Binder design against a Chloroflexota lipoyl-binding domain-containing protein

A lysine flanked by two methionines, in a loop between strands, is the most distinctive residue of this site on a lipoyl-binding domain-containing protein from Chloroflexota. All structures here were modelled, and every gain, loss or preservation of binding was calculated rather than measured.

Target sequence: MDKKFKIKVSDVWYSVEIIDLDDNKALVSVDGEEIAVEIIEDVVENTEQDSVVVSKEDSKDENQTKPIKKISAPKVFKSPMPGVIISVAHKEGDSVITGDEVCVLEAMKMQQTLKADWSGVVKKVYVKAGDQVLDGDPILELE

Starting binder, 66 residues: NEIEFDELWRMASSEVRRKYKRIMKRAKKRLKAMGLSDKEFADKLIKYMIAVLLVLYILDQMKKNG

Backbone model:
């Protein structure tokens, strides 16, 4: 079983080593920093609150991906059309996963949700609610 | 041994993804309570993302093999 990995996030490689791994706990070194991971499924689901999550599971999968040219460039999400930013779902330092909402843009009287094309941590947010953007304007950059 | 995080996420089962989100929610709360600068927070959060997903994926694979 391999204990050493290299994991790439947003064009940055991290050296990862699993120091200890048990059924309910793990200690992992990432670029020399030790991270303790607890895996116990607790009964802390005292989400005594609703839990009604109904989403349409977006299980559209595998058929996708456009061939992308080279991309060692920064991961910057850009506006696909002119419009006004209604809300930004993330701020600098947030983690995002491919498919997560990035922002809501109003164009042509319709609101459109722009979604992340990459996973990573937000490095910079170029817009805020109320800002007007043009086609190609930067919205958010990942590390 | 070289893997992109997004590829690892795509290979993860729905159970792994759910556990990941729950664990990361707790980790993010702890990181926010530490009063880190924006750069320190982002760096630690990325490291947590990597560690948590990798560990959960490995454990899930071990379960299916044994």
């Amino acid at each position: 079983m391999d204990k050493k990995f290299k994991i790439k996030v947003s064009d940055v490689w991290y050296s990862v080593e699993i120091i200890d791994l048990d059924d309910n706990k793990a200690l992992v070194s990432v670029d020399g920093e030790e991270i303790a991971v607890e895996i116990i499924e607790d009964v802390v689901e005292n989400t005594e609150q609703d839990s009604v999550v109904v989403s349409k599971e977006d299980s559209k999968d595998e058929n996708q991906t456009k061939p992308i040219k080279k991309i060692s460039a920064p991961k910057v999400f850009k506006s696909p059309m002119p419009g006004v930013i209604i809300s930004v779902a993330h701020k600098e330092g947030d983690s995002v996963i491919t498919g997560d909402e990035v922002c809501v843009l109003e164009a042509m009287k319709m609101q459109q949700t722009l979604k992340a094309d990459w996973s990573g941590v937000v490095k910079k947010v170029y817009v805020k609610a109320g800002d007007q953007v043009l086609d190609g304007d930067p919205i958010l950059e990942l590390e | 041994n070289e893997i992109e995080f997004d590829e690892l996420w795509r290979m993860a089962s729905s159970e792994v993804r759910r556990k990941y989100k729950r664990i990361m929610k707790r980790a993010k709360k702890r990181l926010k309570a530490m009063g880190l600068s924006d750069k320190e927070f982002a760096d630690k959060l990325i490291k947590y993302m990597i560690a948590v997903l990798l560990v959960l994926y490995i454990l899930d694979q071990m379960k299916k093999n044994g």

The binder had a short strand followed by three helices. In the starting model, its strand paired with the backbone of target Lys6 and Lys8, and its third helix lay across a hydrophobic sheet that included target Val9, Tyr14, Val28 and Ile35. Each design was made from the running best and compared with it.

Design 1. Asp38→Gln, in the third helix, gave a higher predicted affinity and became the running best. The aspartate had no stable partner, whereas glutamine lay against target Phe77 and hydrogen-bonded to target Asp117 and the backbone of target Lys115. A longer, neutral amide can donate hydrogen bonds where a carboxylate would be repelled, which probably explained the gain. The binder also shifted, bringing its Phe5, Trp9 and Tyr20 against target Met108 and Lys109.

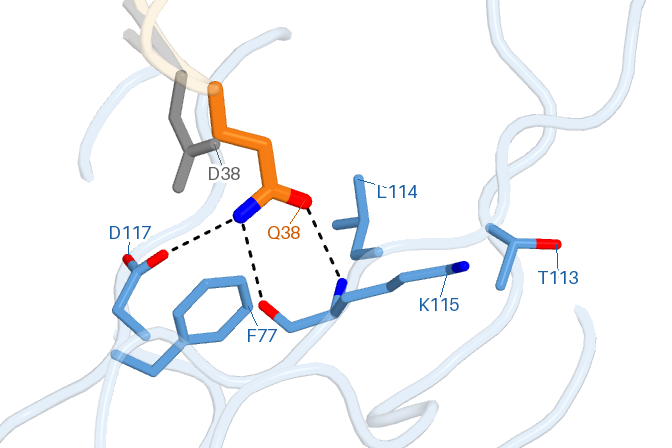
Asp38→Gln near target Phe77, Lys115 and Asp117, with the old binder overlaid on the new pose, the old side chain gray, the new one orange and target residues blue. These views use one predicted model apiece and draw its polar contacts as dashes; the description keeps to bonds found in a majority of the models.

Design 2. Lys25→Met and Arg30→Glu, both in the second helix, were together expected to enhance affinity, and were carried forward in the new running best. Position 25 only grazed target Met110 before and after, and position 30 never held a steady contact. Binder Leu45 newly met target Gln112. Lowering the positive charge hardly seemed an obvious benefit against this acidic target, and the contacts did not explain the gain or assign it to either substitution.

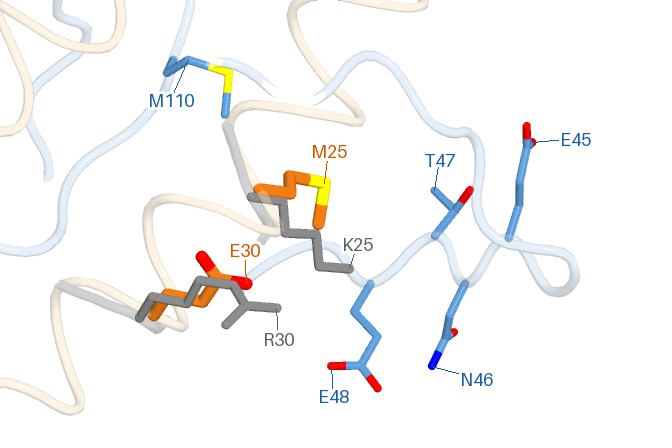
Lys25→Met and Arg30→Glu, with target Met110 and the stretch from Glu45 to Glu48.

Design 3. With Glu4→Ser in the strand and Ala42→Glu in the third helix, predicted affinity was much lower, and the running best stood. Serine kept only a faint touch on target Lys8, where glutamate had rested. Ala42 had nestled against target Pro80 and Met81, but its replacement found no steady partner. The pose moved, and binder Trp9 and Tyr20 left the target's Met108–Met110 loop. This design alone could not separate the two effects.

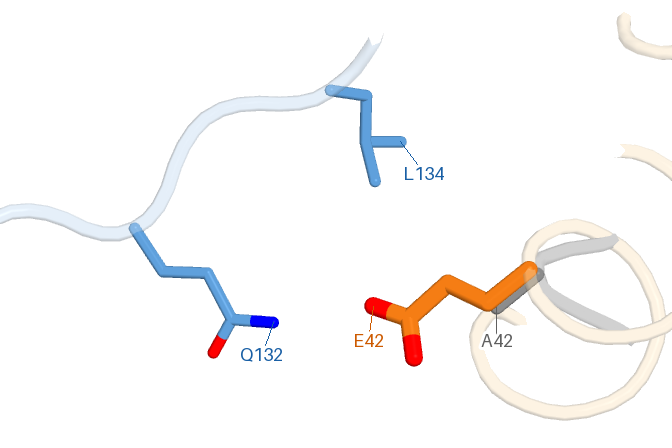
Ala42→Glu with target Gln132 and Leu134, the old binder overlaid on the new pose.

Design 4. Lys32→Arg, in the second helix, left predicted affinity about the same and was not kept. The lysine had no lasting contact, and arginine merely brushed target Gln112 and Thr113. This position at the rim seemed indifferent to which basic side chain it carried.

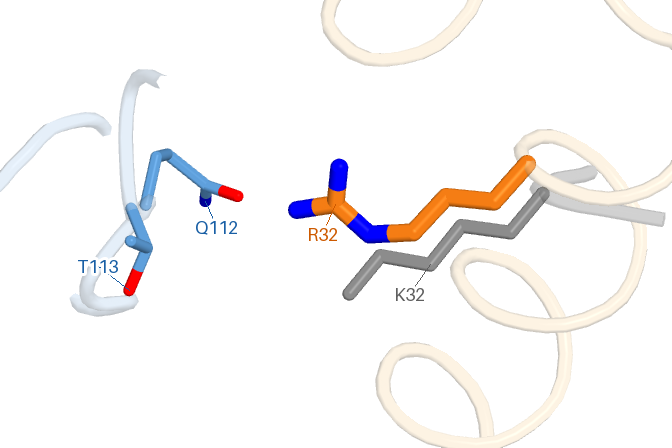
Arg in place of Lys32, beside target Gln112 and Thr113.

Design 5. Asn1→Ala at the amino terminus and Asp6→Ile in the first helix were expected to reduce affinity sharply, and were dropped. Alanine preserved the backbone pairing with target Lys6 but lost the asparagine's hydrogen bond to target Asp2. Isoleucine gave up the aspartate's slight contact with target Lys109. The binder shifted, and its Phe5, Trp9 and Tyr20 lost their hold on target Met108 and Lys109. Either substitution could have been responsible.

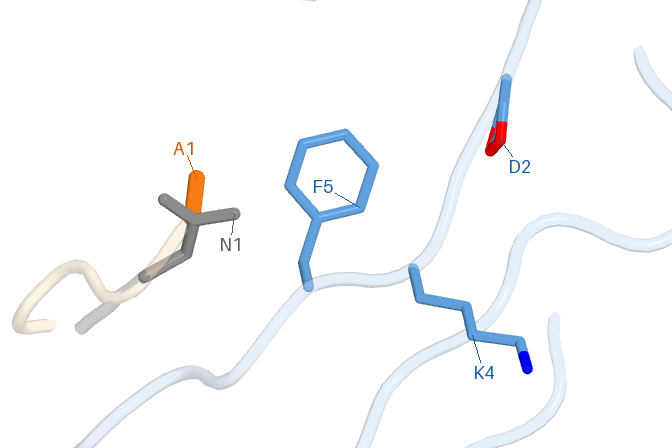
Asn1→Ala with target Asp2, Lys4 and Phe5.

Design 6. After Lys19→Arg in the second helix, predicted affinity was essentially unchanged, and so was the running best. Arginine formed a salt bridge with target Glu41, which lysine had scarcely reached, while binder Leu56 lost target Ile39. Exposed salt bridges compete with water and often contribute little, as may have happened here.

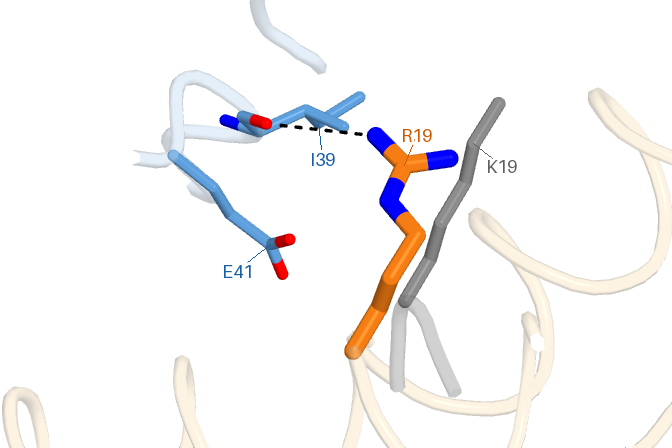
Lys19→Arg with target Ile39 and Glu41.

Design 7. Lys28→Tyr in the second helix and Met49→Glu in the third gave a far lower predicted affinity and were discarded. Lys28 had hydrogen-bonded to target Gln112 and the backbone of target Gln111; tyrosine instead leaned on target Met110. Met49 had touched both target Met108 and Met110, while glutamate kept only Met108. Lost hydrogen bonds and a charge placed against methionine were both plausible costs, but neither was tested alone.

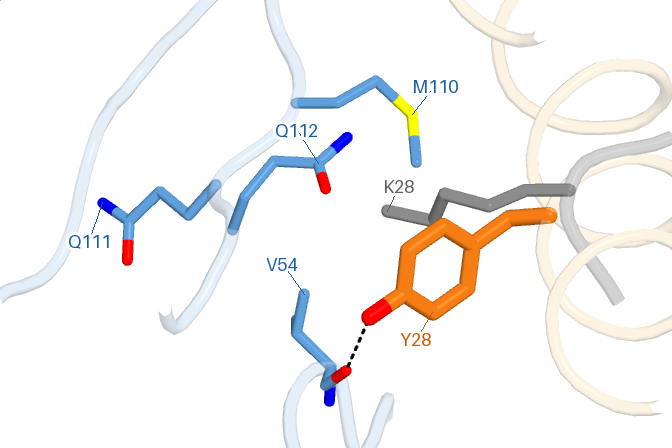
Lys28→Tyr with target Met110, Gln111 and Gln112.

Design 8. Ala42→Glu by itself was expected to reduce affinity greatly, and was not retained. The contacts with target Pro80 and Met81 again disappeared, and binder Tyr20 and Lys21 lost target Met110. A small nonpolar side chain apparently suited this close approach, where glutamate brought both bulk and charge. This substitution was enough to account for design 3, leaving the effect of Ser4 unknown.

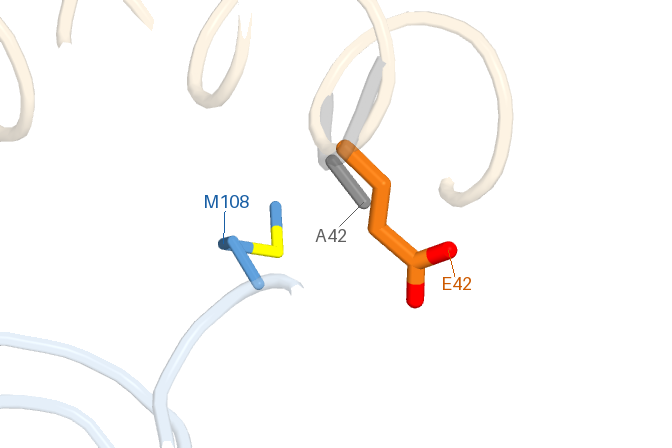
Ala42→Glu with target Met108, the old binder overlaid on the new pose.

Design 9. Predicted affinity was much lower with Phe5→Val in the first helix and Ile50→Met in the third, so neither went forward. Valine kept the backbone bond to target Lys8 and the contact with target Met108, and added target Val9. Methionine retained target Tyr14 but exchanged target Ile7 and Val9 for Val16 and Met108. Nearby, binder Ile46 lost target Tyr14 and Met108. Both replacements were hydrophobic, which suggested that shape mattered here, though their shares of the loss were unresolved.

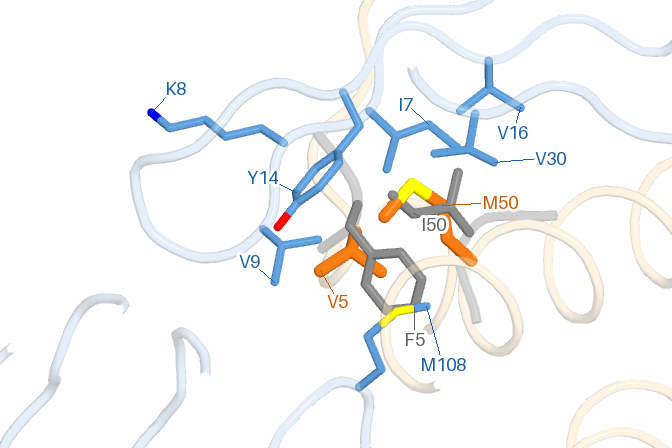
Phe5→Val and Ile50→Met among target Ile7, Val9, Tyr14, Val16 and Met108.

Design 10. Leu59→Ile, late in the third helix, made no appreciable difference to predicted affinity and was not adopted. Both isomers rested against target Leu21 and Ile39, although binder Leu56 lost its own contact with Ile39. This end of the hydrophobic patch appeared to tolerate a change in branching.

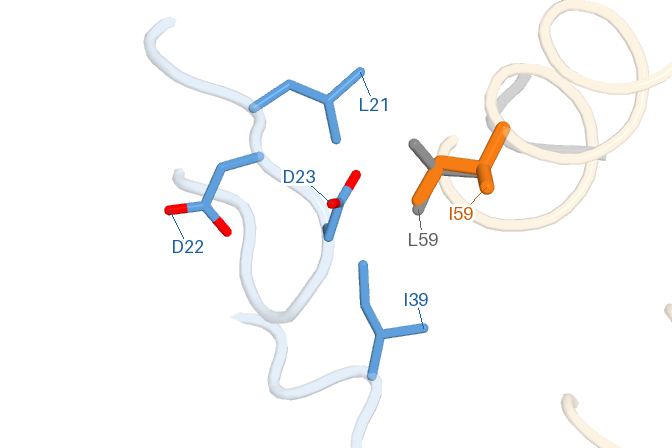
Leu59→Ile with target Leu21 and Ile39.

Design 11. Val52→Asn, in the third helix, was expected to leave affinity much as it was, and the running best remained. Asparagine touched target Val37 just as valine had, and binder Val55 now reached that residue too. Tolerance of a polar group suggested that position 52 lay partly open to water.

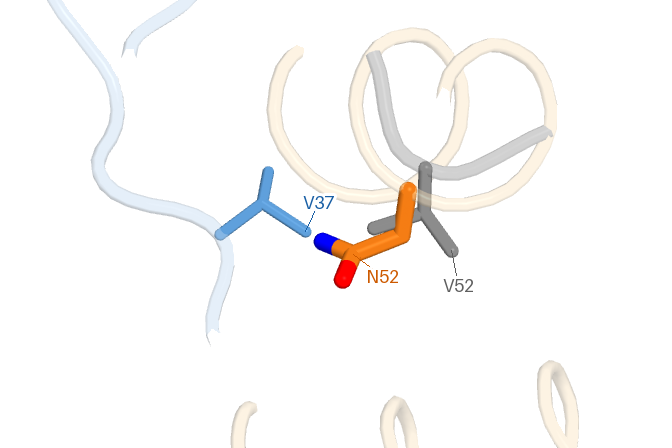
Val52→Asn beside target Val37.

Design 12. For Lys39→Tyr, in the third helix, predicted affinity was lower, and lysine stayed. It had formed a salt bridge with target Asp135 and a hydrogen bond to the backbone of target Pro80. Tyrosine still lay against Pro80 and bonded instead to the backbone of target Lys78, but could not pair with the aspartate's charge. Losing that pairing was a likely cause.

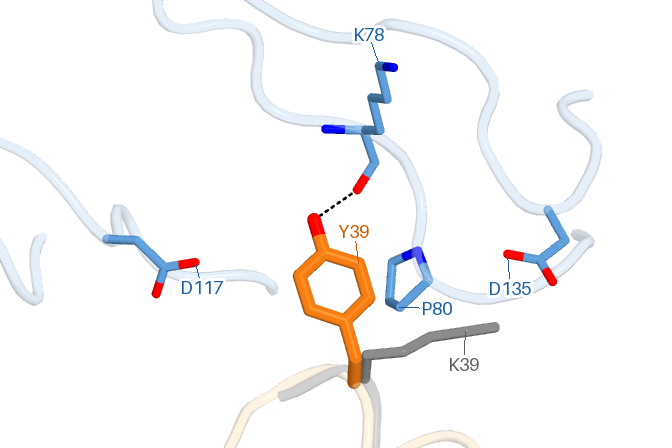
Lys39→Tyr with target Lys78, Pro80 and Asp135.

Design 13. Glu2→Met in the strand and Lys44→Arg in the third helix yielded a similar predicted affinity and were not carried on. Methionine kept the contact with target Trp13 but lost target Lys6. Arginine only skimmed target Glu33, with which lysine had formed a salt bridge. Unless the substitutions offset each other, neither lost contact was essential, perhaps in part because binder Lys47 also paired with Glu33.

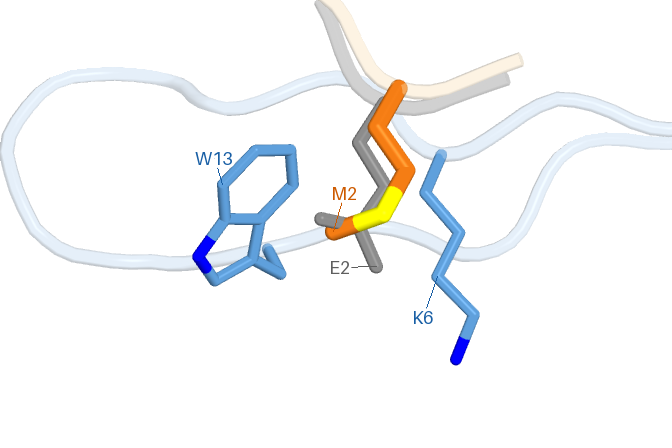
Glu2→Met with target Lys6 and Trp13.

Design 14. Gln38→Asp, which restored the original residue, was expected to reduce affinity steeply and was set aside. The contacts with target Phe77, Lys115 and Asp117 vanished, the pose shifted, and binder Phe5, Trp9 and Tyr20 left target Met108 and Lys109. This mirrored design 1 and supported the view that glutamine helped fix the orientation of the whole binder.

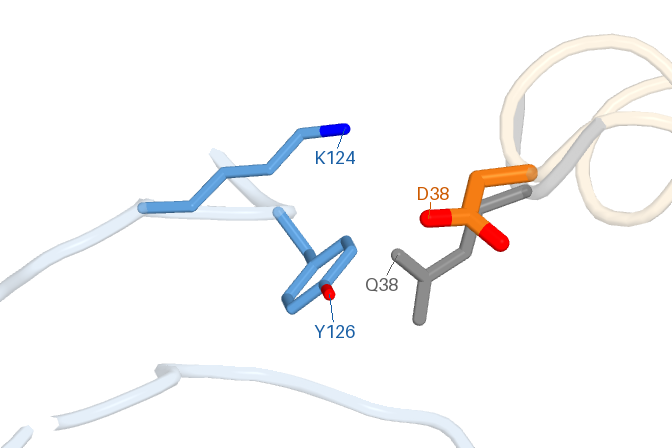
Gln38→Asp with target Lys124 and Tyr126, the old binder overlaid on the new pose.

Design 15. Pairing Glu4→Asp with Gln38→Asp gave a far lower predicted affinity, leaving the running best in place. In the strand, Asp4 stayed against target Lys8 and added a salt bridge to it. Asp38 lost the glutamine's hydrogen bonds and sat near the like charge of target Asp117, while binder Lys39 lost target Pro80. Given design 14, position 38 probably dominated, and the new salt bridge did not make up for it.

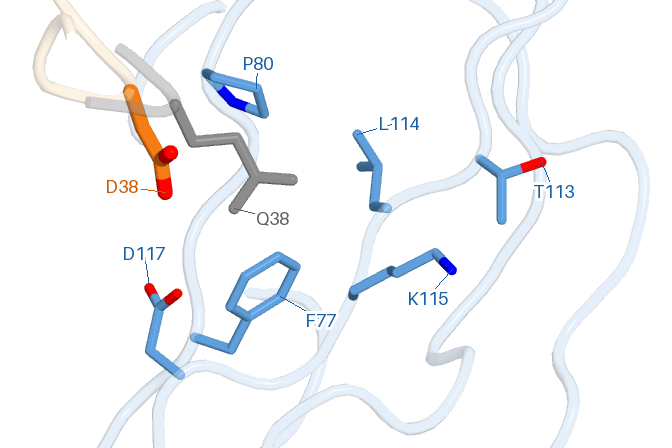
Gln38→Asp with target Phe77, Lys115 and Asp117.

Design 16. With Lys21→Tyr in the second helix, predicted affinity held about level, and the substitution was not kept. Tyrosine preserved the contact with target Met110, reached target Lys109 and hydrogen-bonded to its backbone. The added contacts brought no clear benefit, possibly because they replaced similar interactions with water.

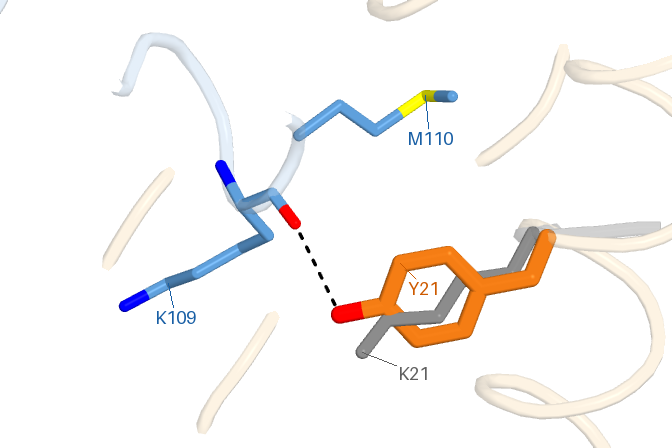
Lys21→Tyr with target Lys109 and Met110.

Design 17. Asp43→Met, in the third helix, was expected to reduce affinity and was not taken forward. It removed a like-charge approach to target Asp135, but methionine found no stable partner. Binder Gln38 lost its hydrogen bond to target Asp117, and binder Lys39 its bond to the backbone of target Pro80. The aspartate may have helped position these neighbors, so an apparent repulsion was a poor guide to its value.

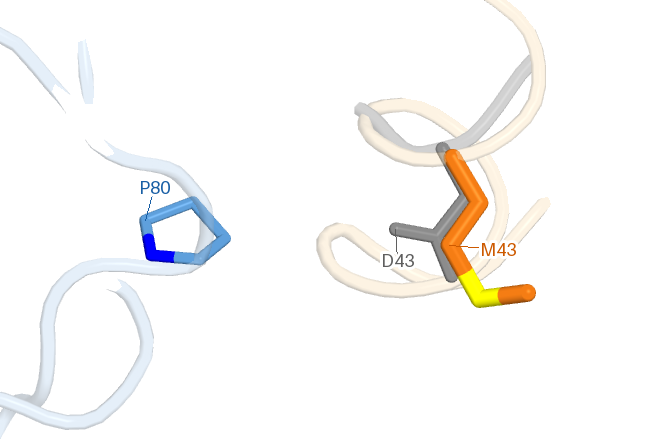
Asp43→Met near target Pro80.

Design 18. Predicted affinity was much lower after Trp9→Gly in the first helix, and tryptophan was retained. Its ring had rested against target Lys109, whereas glycine only grazed target Ile97 and Thr98 in a shifted pose. Binder Phe5 and Tyr20 also lost target Met108. Removing a broad aromatic surface and introducing a poor helix former could both have contributed.

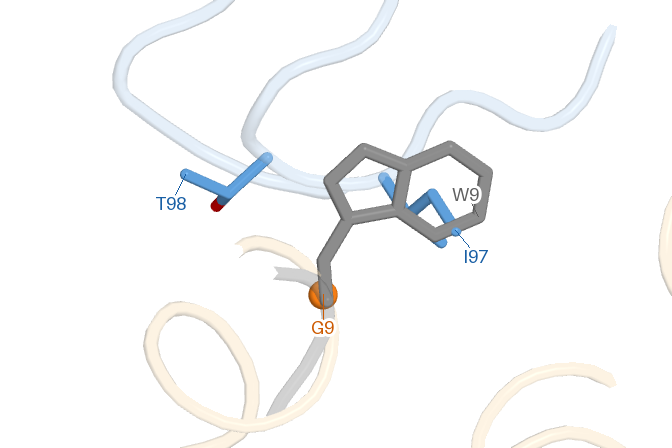
Trp9→Gly with target Ile97 and Thr98, the old binder overlaid on the new pose.

The best overall was design 2, carrying Asp38→Gln, Lys25→Met and Arg30→Glu. Its predicted affinity was far higher than that of the starting binder, and its interface was modelled with confidence.

Final sequence: NEIEFDELWRMASSEVRRKYKRIMMRAKKELKAMGLSQKEFADKLIKYMIAVLLVLYILDQMKKNG

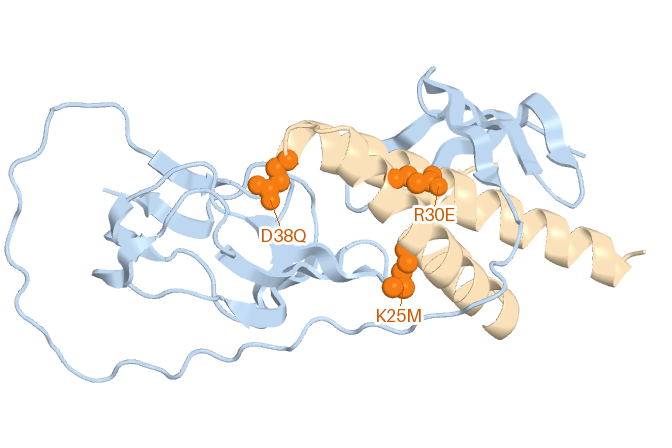
The final complex, with the target pale blue, the binder pale orange and side chains that differ from the start as orange spheres.

The predictions favored a binder that paired its strand with target Lys6 and Lys8, covered the hydrophobic sheet with nonpolar residues such as Ile46, Ile50, Leu54 and Val55, and also engaged the target's Met108–Met110 loop. Single substitutions gave the clearest guidance. They favored a neutral hydrogen-bonding glutamine at 38 for target Lys115 and Asp117, a positive lysine at 39 for target Asp135, a small alanine at 42 for target Pro80 and Met81, and a large aromatic at 9 for target Lys109. Aspartate was preferred to methionine at 43.

Paired substitutions gave weaker grounds for keeping binder Asn1, Phe5, Asp6, Lys28, Met49 and Ile50, and for Met25 with Glu30. Positions 19, 21, 32, 52 and 59 tolerated the replacements tried without a predicted gain. The predictions argued most strongly against an acid at 38 or 42 and against glycine at 9, each of which cost contacts well beyond its own position.